A tyrosine flanked by methionines and lysines marks the binding site on this target, a STAS domain-containing protein from Eubacteriales.

Target sequence: MIYTQVLGGNSKVYIKVKGYLNNNEIKTFVNDYRDKIKGIKTSKYNLIIDVDPFDADNFSDIKNVCMMFYKTGYKKIYLIDPNNYIMSNIKLNPIEKKMFLKAVKIVNSDLDIK

Starting 72-residue minibinder: GMSVREQLEEIARRFREYARRGSYEELADLFVELFDLQSENPNLSESERRAIDRLFDLFFEEADRIYRAAQQ

A model of the two together, with the target as the first chain:
Amino acid sequence: MIYTQVLGGNSKVYIKVKGYLNNNEIKTFVNDYRDKIKGIKTSKYNLIIDVDPFDADNFSDIKNVCMMFYKTGYKKIYLIDPNNYIMSNIKLNPIEKKMFLKAVKIVNSDLDIK
Amino acid sequence: GMSVREQLEEIARRFREYARRGSYEELADLFVELFDLQSENPNLSESERRAIDRLFDLFFEEADRIYRAAQQ
Repeated sequence: MIYTQVLGGNSKVYIKVKGYLNNNEIKTFVNDYRDKIKGIKTSKYNLIIDVDPFDADNFSDIKNVCMMFYKTGYKKIYLIDPNNYIMSNIKLNPIEKKMFLKAVKIVNSDLDIK
Repeated sequence: GMSVREQLEEIARRFREYARRGSYEELADLFVELFDLQSENPNLSESERRAIDRLFDLFFEEADRIYRAAQQ
């Protein structure tokens, strides 16, 4: 499961990832995400990606989702990945890894986000 | 200061140079500059938006090219 919540009162877009992600769920998520962010000024919003344990059919689709997030134009991107599922499963070459680590702030919980 | 268009032209020029040299440290720093330019300028024109999107695509194409070359 992967889903989007727009929390306008806190200027946050919240993404939750958990369980099993097949290609249909990723496609549904992308369509829903794009619909939900159409009406907001994304440069005023932080993106919060909250990751519980999960599996996916194809982790290369996660790279494409990351590209979509970069292009959305958020103020900041935070990753809550305390079990290191994203970093352990997404294979990044040296350039991709450095770009990711410079653009995304990895935190342990929502409480670390101001 | 520099306009968004001037900043994009400078980023594109530096991208071509760093990609030619294979300098991934400089490419990654430049990627952050592009990310910040986008977030600091909420009222981009359509042509500026398209130019930024194209540059993001080029960054990932170059990263993929370097990775594929290293696997050969």

All structures and binding outcomes here were computed, and none was checked by experiment.

Initially, the binder's second and third helices laid Phe31, Phe35, Phe56 and Phe60 against that tyrosine, target Tyr70. Binder Glu25, Asp29 and Asp57 formed salt bridges with target Lys98, Lys102 and Lys71, respectively. Each variant was made from the best binder so far, called the template.

The model suggested that methionine in place of Asp29, with arginine in place of Ala63, left affinity far lower. Asp29 had paired with target Lys102, while Ala63 had lain against target Ile95 and hydrogen-bonded through its backbone to target Asn93. No reliable pose emerged, so a lost salt bridge and crowding by arginine were only possible causes.

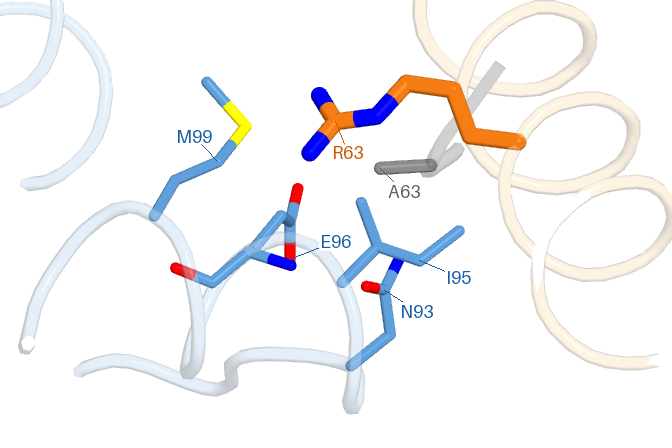
Arginine (orange) in place of Ala63 (gray), with target Asn93, Ile95, Glu96 and Met99 in blue. Throughout, dashed lines are the polar contacts of just the one model drawn; the text goes by what most predictions agree on, which may be fewer bonds.

Glycine in place of Ser39, set against the template, gave tighter predicted binding and was carried forward. Both residues, at the end of the second helix, only grazed target Ser43 and Gly73 through Lys75. Binder Asn43 gained a hydrogen bond to target Lys41, so glycine may have let the adjoining loop settle differently.

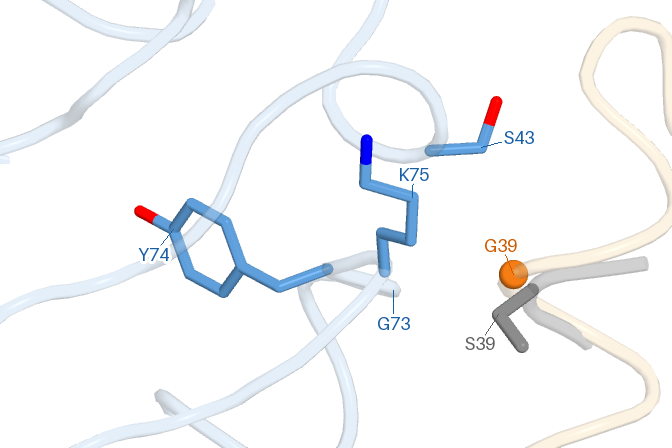
Glycine in place of Ser39, near target Ser43, Gly73, Tyr74 and Lys75.

With threonine in place of Tyr24 and methionine in place of Phe60, the modeled hold tightened greatly, and both entered the template. Thr24 kept the contact with target Ile95 and added a hydrogen bond to target Lys98, against which binder Glu25 stopped packing. Phe60 had touched target Met67, Tyr70, Glu96 and Met99, whereas Met60 touched only Met67. Slimmer side chains may have seated the helices better, though neither substitution was tested alone.

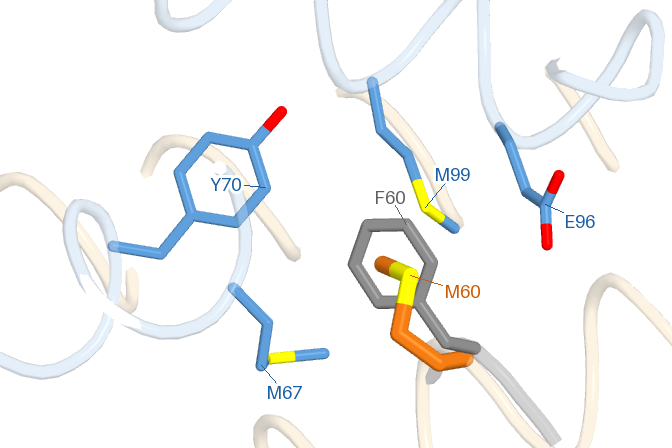
Methionine in place of Phe60, with target Met67, Tyr70, Glu96 and Met99.

For predicted binding, glutamine in place of Phe35, histidine in place of Pro42 and arginine in place of Tyr67 were together detrimental. Position 35 traded packing along target Lys75, Lys76 and Ile77 for contact with target Ala103, including a backbone hydrogen bond. His42 hydrogen-bonded to target Ser43, and Arg67 lost touch with target Pro94. The new polar contacts perhaps could not repay the lost aromatic packing.

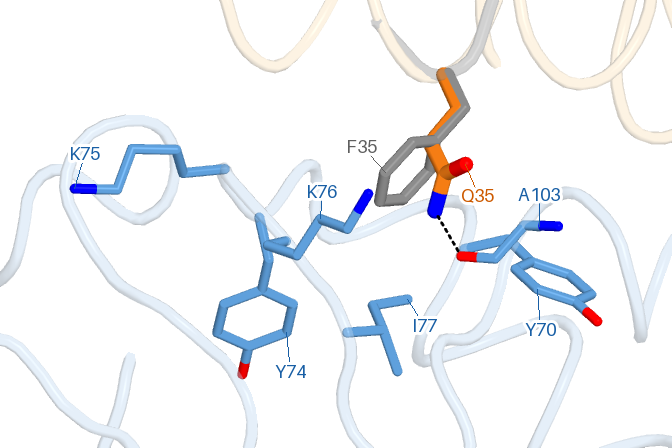
Glutamine in place of Phe35, with target Tyr70, Lys75, Lys76, Ile77 and Ala103.

With lysine in place of Ala28, aspartate in place of Asn41 and alanine in place of Pro42, the target was engaged far worse in the model. The two loop positions had made little contact. Lys28 kept alanine's neighbors, target Lys98, Met99 and Lys102, but binder Glu25 lost its salt bridge to Lys102 and binder Phe59 left Met99. A positive charge between two target lysines was a plausible cause.

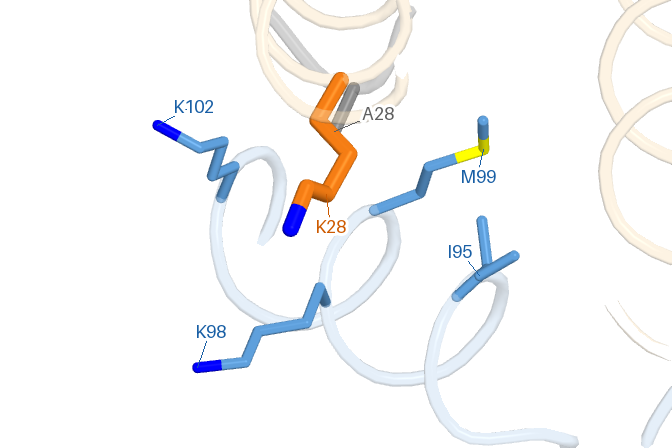
Lysine in place of Ala28, beside target Ile95, Lys98, Met99 and Lys102.

Glutamine in place of Ala28, histidine in place of Phe31 and leucine in place of Asp53 left computed affinity far lower, with no dependable pose. Phe31 had nestled among target Tyr70, Met99 and Ala103, a largely nonpolar patch that probably suited histidine poorly. Extra bulk at position 28, or disturbing Asp53's contact with target Lys71, could also have contributed.

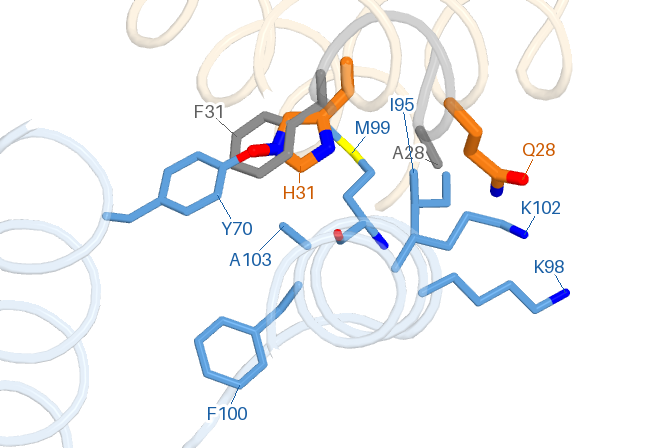
Histidine in place of Phe31 and glutamine in place of Ala28, with target Tyr70, Lys98, Met99, Lys102 and Ala103.

Compared with the template, the variant with isoleucine in place of both Phe31 and Ala63 and valine in place of Ile66 was predicted to bind far more weakly. It could not be placed with confidence. Ala63 and Ile66 had both rested on target Ile95, so reshaping that pair may have mattered alongside the loss of the Phe31 ring.

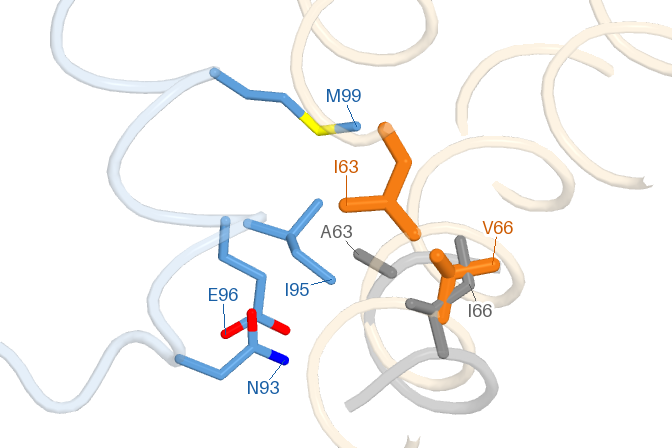
Isoleucine in place of Ala63 and valine in place of Ile66, laid onto the earlier design's pose near target Asn93, Ile95 and Met99.

With leucine in place of Asn41, glutamate in place of Arg49 and methionine in place of Asp57, the predicted hold loosened sharply. Position 41 stayed peripheral. Target Lys71, however, lost both its salt bridge with binder Asp57 and the hydrogen bond from binder Arg49 to its backbone. New packing elsewhere apparently did not compensate.

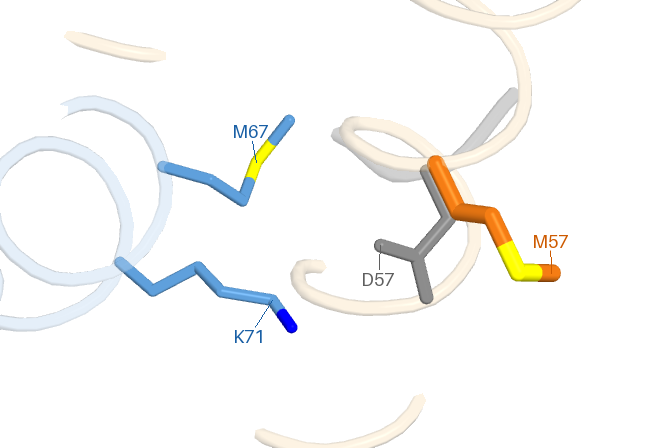
Methionine in place of Asp57, with target Met67 and Lys71.

As far as modeled binding went, methionine in place of Phe31 with tryptophan in place of Val32 was highly detrimental, and the pose was uncertain. Methionine removed the ring that had met target Tyr70 and Met99, while tryptophan added bulk where valine had touched target Lys102. Either could have spoiled the fit of the second helix.

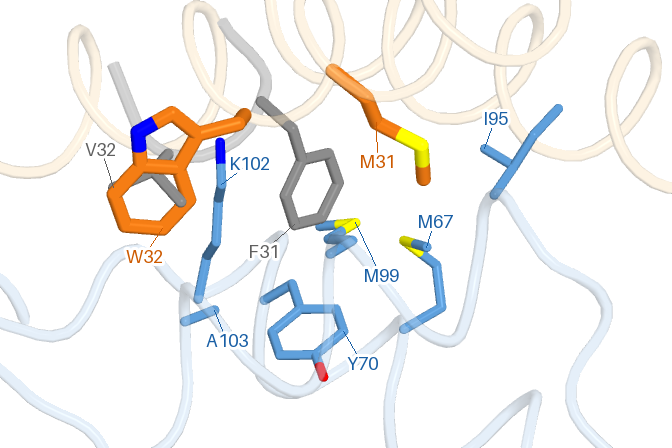
Methionine in place of Phe31 and tryptophan in place of Val32, with target Tyr70, Met99, Lys102 and Ala103.

With isoleucine in place of Leu27 and glutamine in place of Asn43, predicted engagement was worse than the template's. Position 27 only brushed target Met99 either way. The longer Gln43 lost the hydrogen bond to target Lys41, suggesting that the amide's reach mattered, although a cost from isoleucine within the helix could not be excluded.

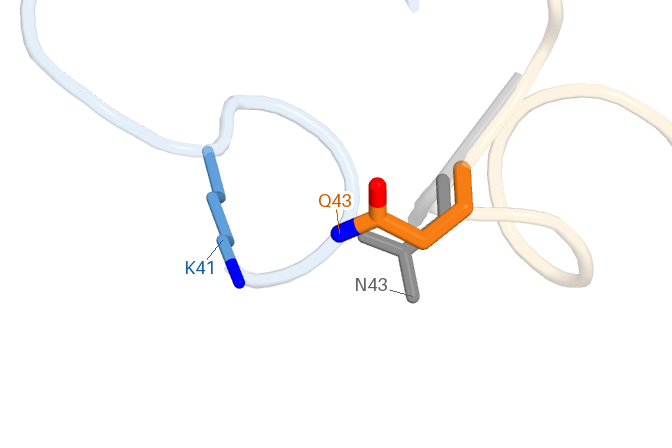
Glutamine in place of Asn43, beside target Lys41.

The model suggested that aspartate in place of Pro42, glutamine in place of Arg49 and methionine in place of Asp53 left affinity about where it was, so the template stayed. Asp42 gained a salt bridge to target Lys44, perhaps offsetting the hydrogen bonds lost from binder positions 43 and 49 to target Lys41 and Lys71. Met53 still leaned on target Lys71.

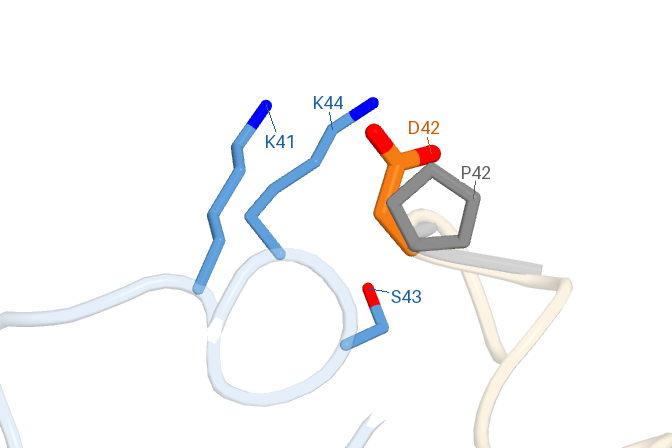
Aspartate in place of Pro42, with target Lys41, Ser43 and Lys44.

Against the template, the variant with asparagine in place of Gln38, serine in place of Glu40 and alanine in place of Glu61 bound tighter in the model, and all three were kept. Gln38 had hydrogen-bonded to the backbone of target Tyr70, and the shorter Asn38 also reached that of target Lys71. Binder Phe35 exchanged target Lys76 for Tyr70 and Ala103. Ser40 and Ala61 made little or no contact, leaving Asn38 the likeliest contributor, though an unproven one.

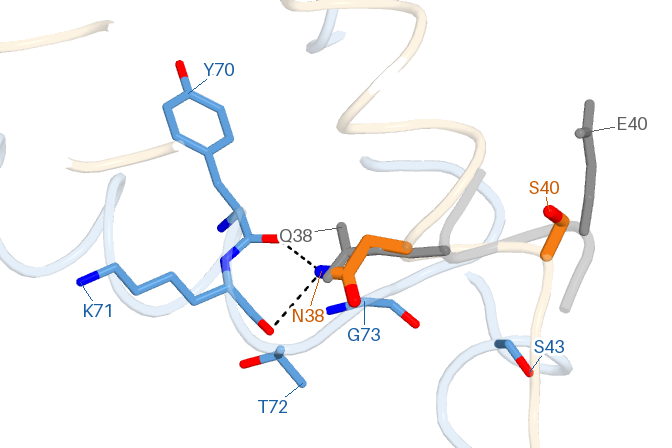
Asparagine in place of Gln38 and serine in place of Glu40, with target Ser43, Tyr70, Lys71 and Gly73.

With histidine in place of Tyr67, the computed hold was essentially unchanged, and tyrosine was retained. Either ring, late in the third helix, lay against target Asn93 and Pro94, which suggested that the smaller one covered this spot adequately.

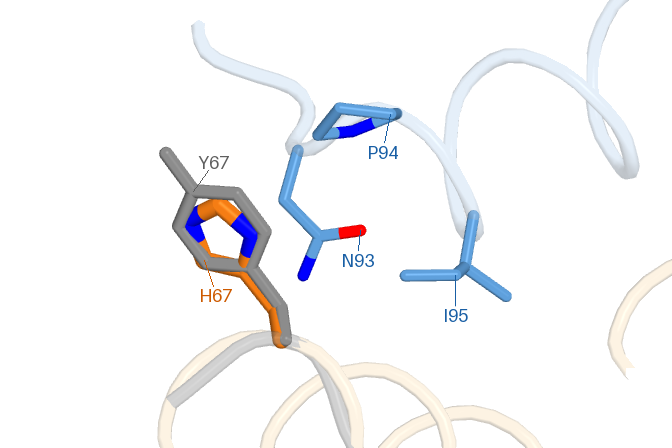
Histidine in place of Tyr67, with target Asn93, Pro94 and Ile95.

For expected binding, glutamine in place of Asn38 and serine in place of Gly39, both returns to the starting residues, were detrimental. The hydrogen bond to the backbone of target Lys71 disappeared, binder Phe35 left target Tyr70 and Ala103, and binder Pro42 left target Lys41. This supported a preference for compact residues at this helix end.

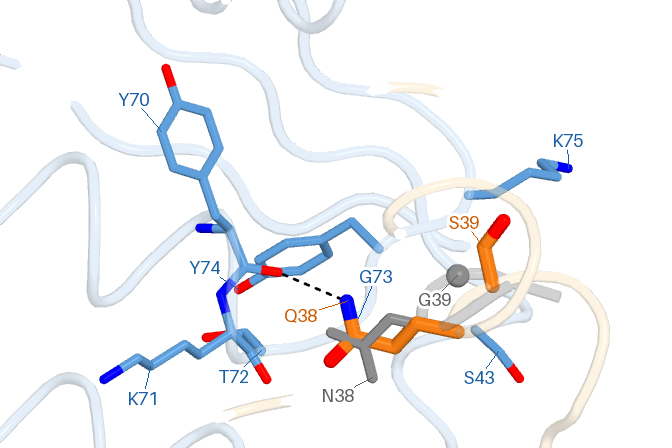
Glutamine in place of Asn38 and serine in place of Gly39, with target Ser43 and Tyr70 through Lys75.

With methionine in place of Val32, the target was predicted to be engaged about as well as by the template, which stood. Both side chains touched target Lys102, so a flexible nonpolar chain seemed acceptable here. New contacts from binder Met60 and Ala63 to target Met99 brought no evident gain.

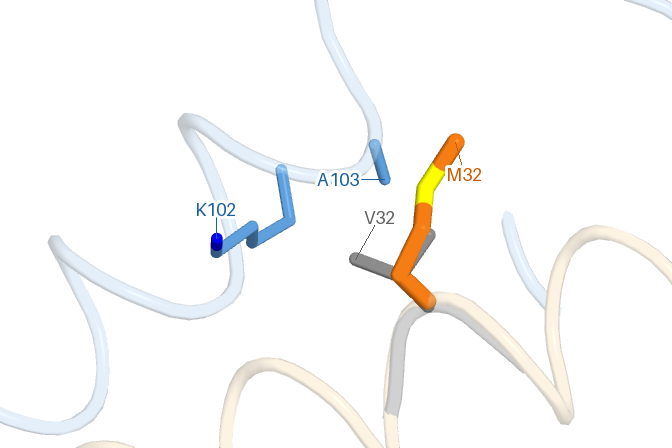
Methionine in place of Val32, beside target Lys102 and Ala103.

Threonine in place of Asn38 and arginine in place of Pro42 left modeled affinity lower. Thr38 still touched target Gly73 but lost the hydrogen bonds to the target backbone, probably for lack of reach. Arg42 kept proline's contact with target Lys41 while bringing a positive charge close to target Lys44, a possible second penalty.

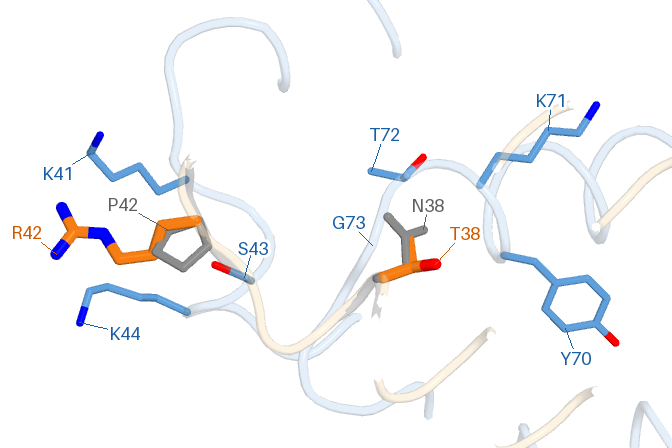
Threonine in place of Asn38 and arginine in place of Pro42, with target Lys41, Lys44, Tyr70, Lys71 and Gly73.

Relative to the template, the variant with phenylalanine in place of Asp29 and tyrosine in place of Ala63 was expected to bind far more weakly. Phe29 found no lasting contact, and target Lys102 lost its salt bridges to both binder Asp29 and Glu25. Tyr63 touched target Ile95 and Met99 but gave up the backbone hydrogen bond to target Asn93. As with the earlier substitutions at this pair, lost charge and added bulk could not be separated.

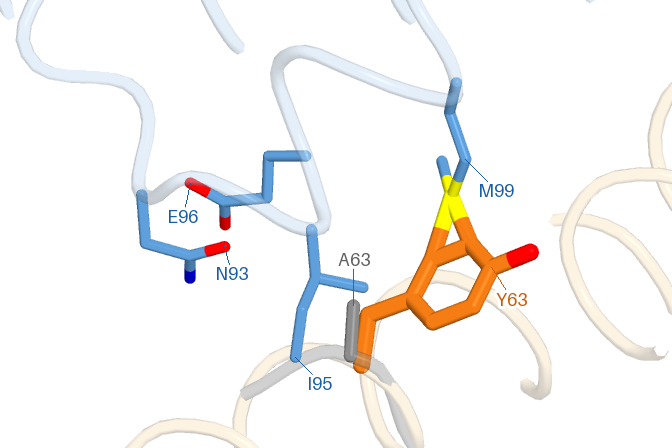
Tyrosine in place of Ala63, with target Asn93, Ile95, Glu96 and Met99.

As far as predicted binding went, glutamate in place of Asp57 was neutral, and it was not adopted. The longer acid preserved the salt bridge with target Lys71 and added packing against it, suggesting that charge mattered more than length.

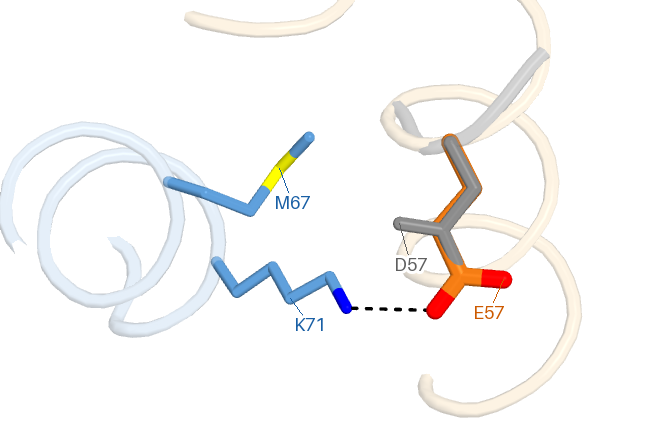
Glutamate in place of Asp57, with target Met67 and Lys71.

The best design carried Thr24, Asn38, Gly39, Ser40, Met60 and Ala61. It had a confidently modeled interface and was predicted to bind far better than the starting binder.

Final sequence: GMSVREQLEEIARRFREYARRGSTEELADLFVELFDLNGSNPNLSESERRAIDRLFDLFMAEADRIYRAAQQ

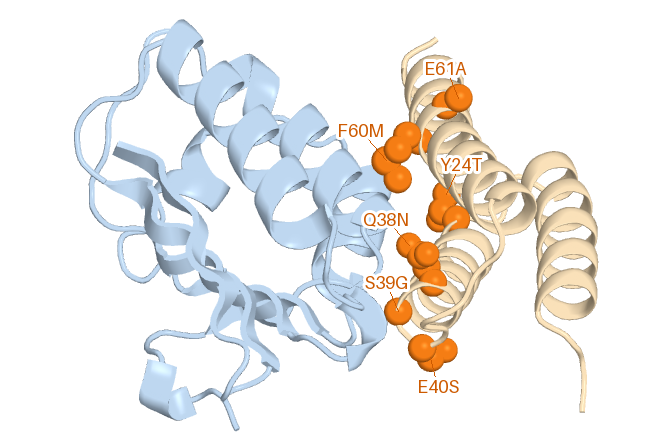
The final complex, with the target pale blue, the binder pale orange and side chains that differ from the start as orange spheres.

Overall, the predictions favored a nonpolar center, with binder Phe31, Phe35 and Phe56 around target Tyr70, Phe59 on target Met99 and Ile66 on target Ile95. Threonine at binder position 24 and methionine at 60 were jointly preferred to aromatics. Around that center, the models favored acids at binder positions 25, 29 and 57 facing target Lys98, Lys102 and Lys71. They also favored binder Asn38 against the target backbone, glycine at 39, and Asn43 reaching target Lys41. Binder position 32 tolerated methionine, 57 glutamate and 67 histidine.

The predictions argued against replacing binder Phe31 or Phe35, enlarging Ala28 or Ala63, removing the acid at 29 or 57, and setting positive charges beside the target's lysines. Each of those warnings came from variants with several substitutions, so the individual costs remained uncertain.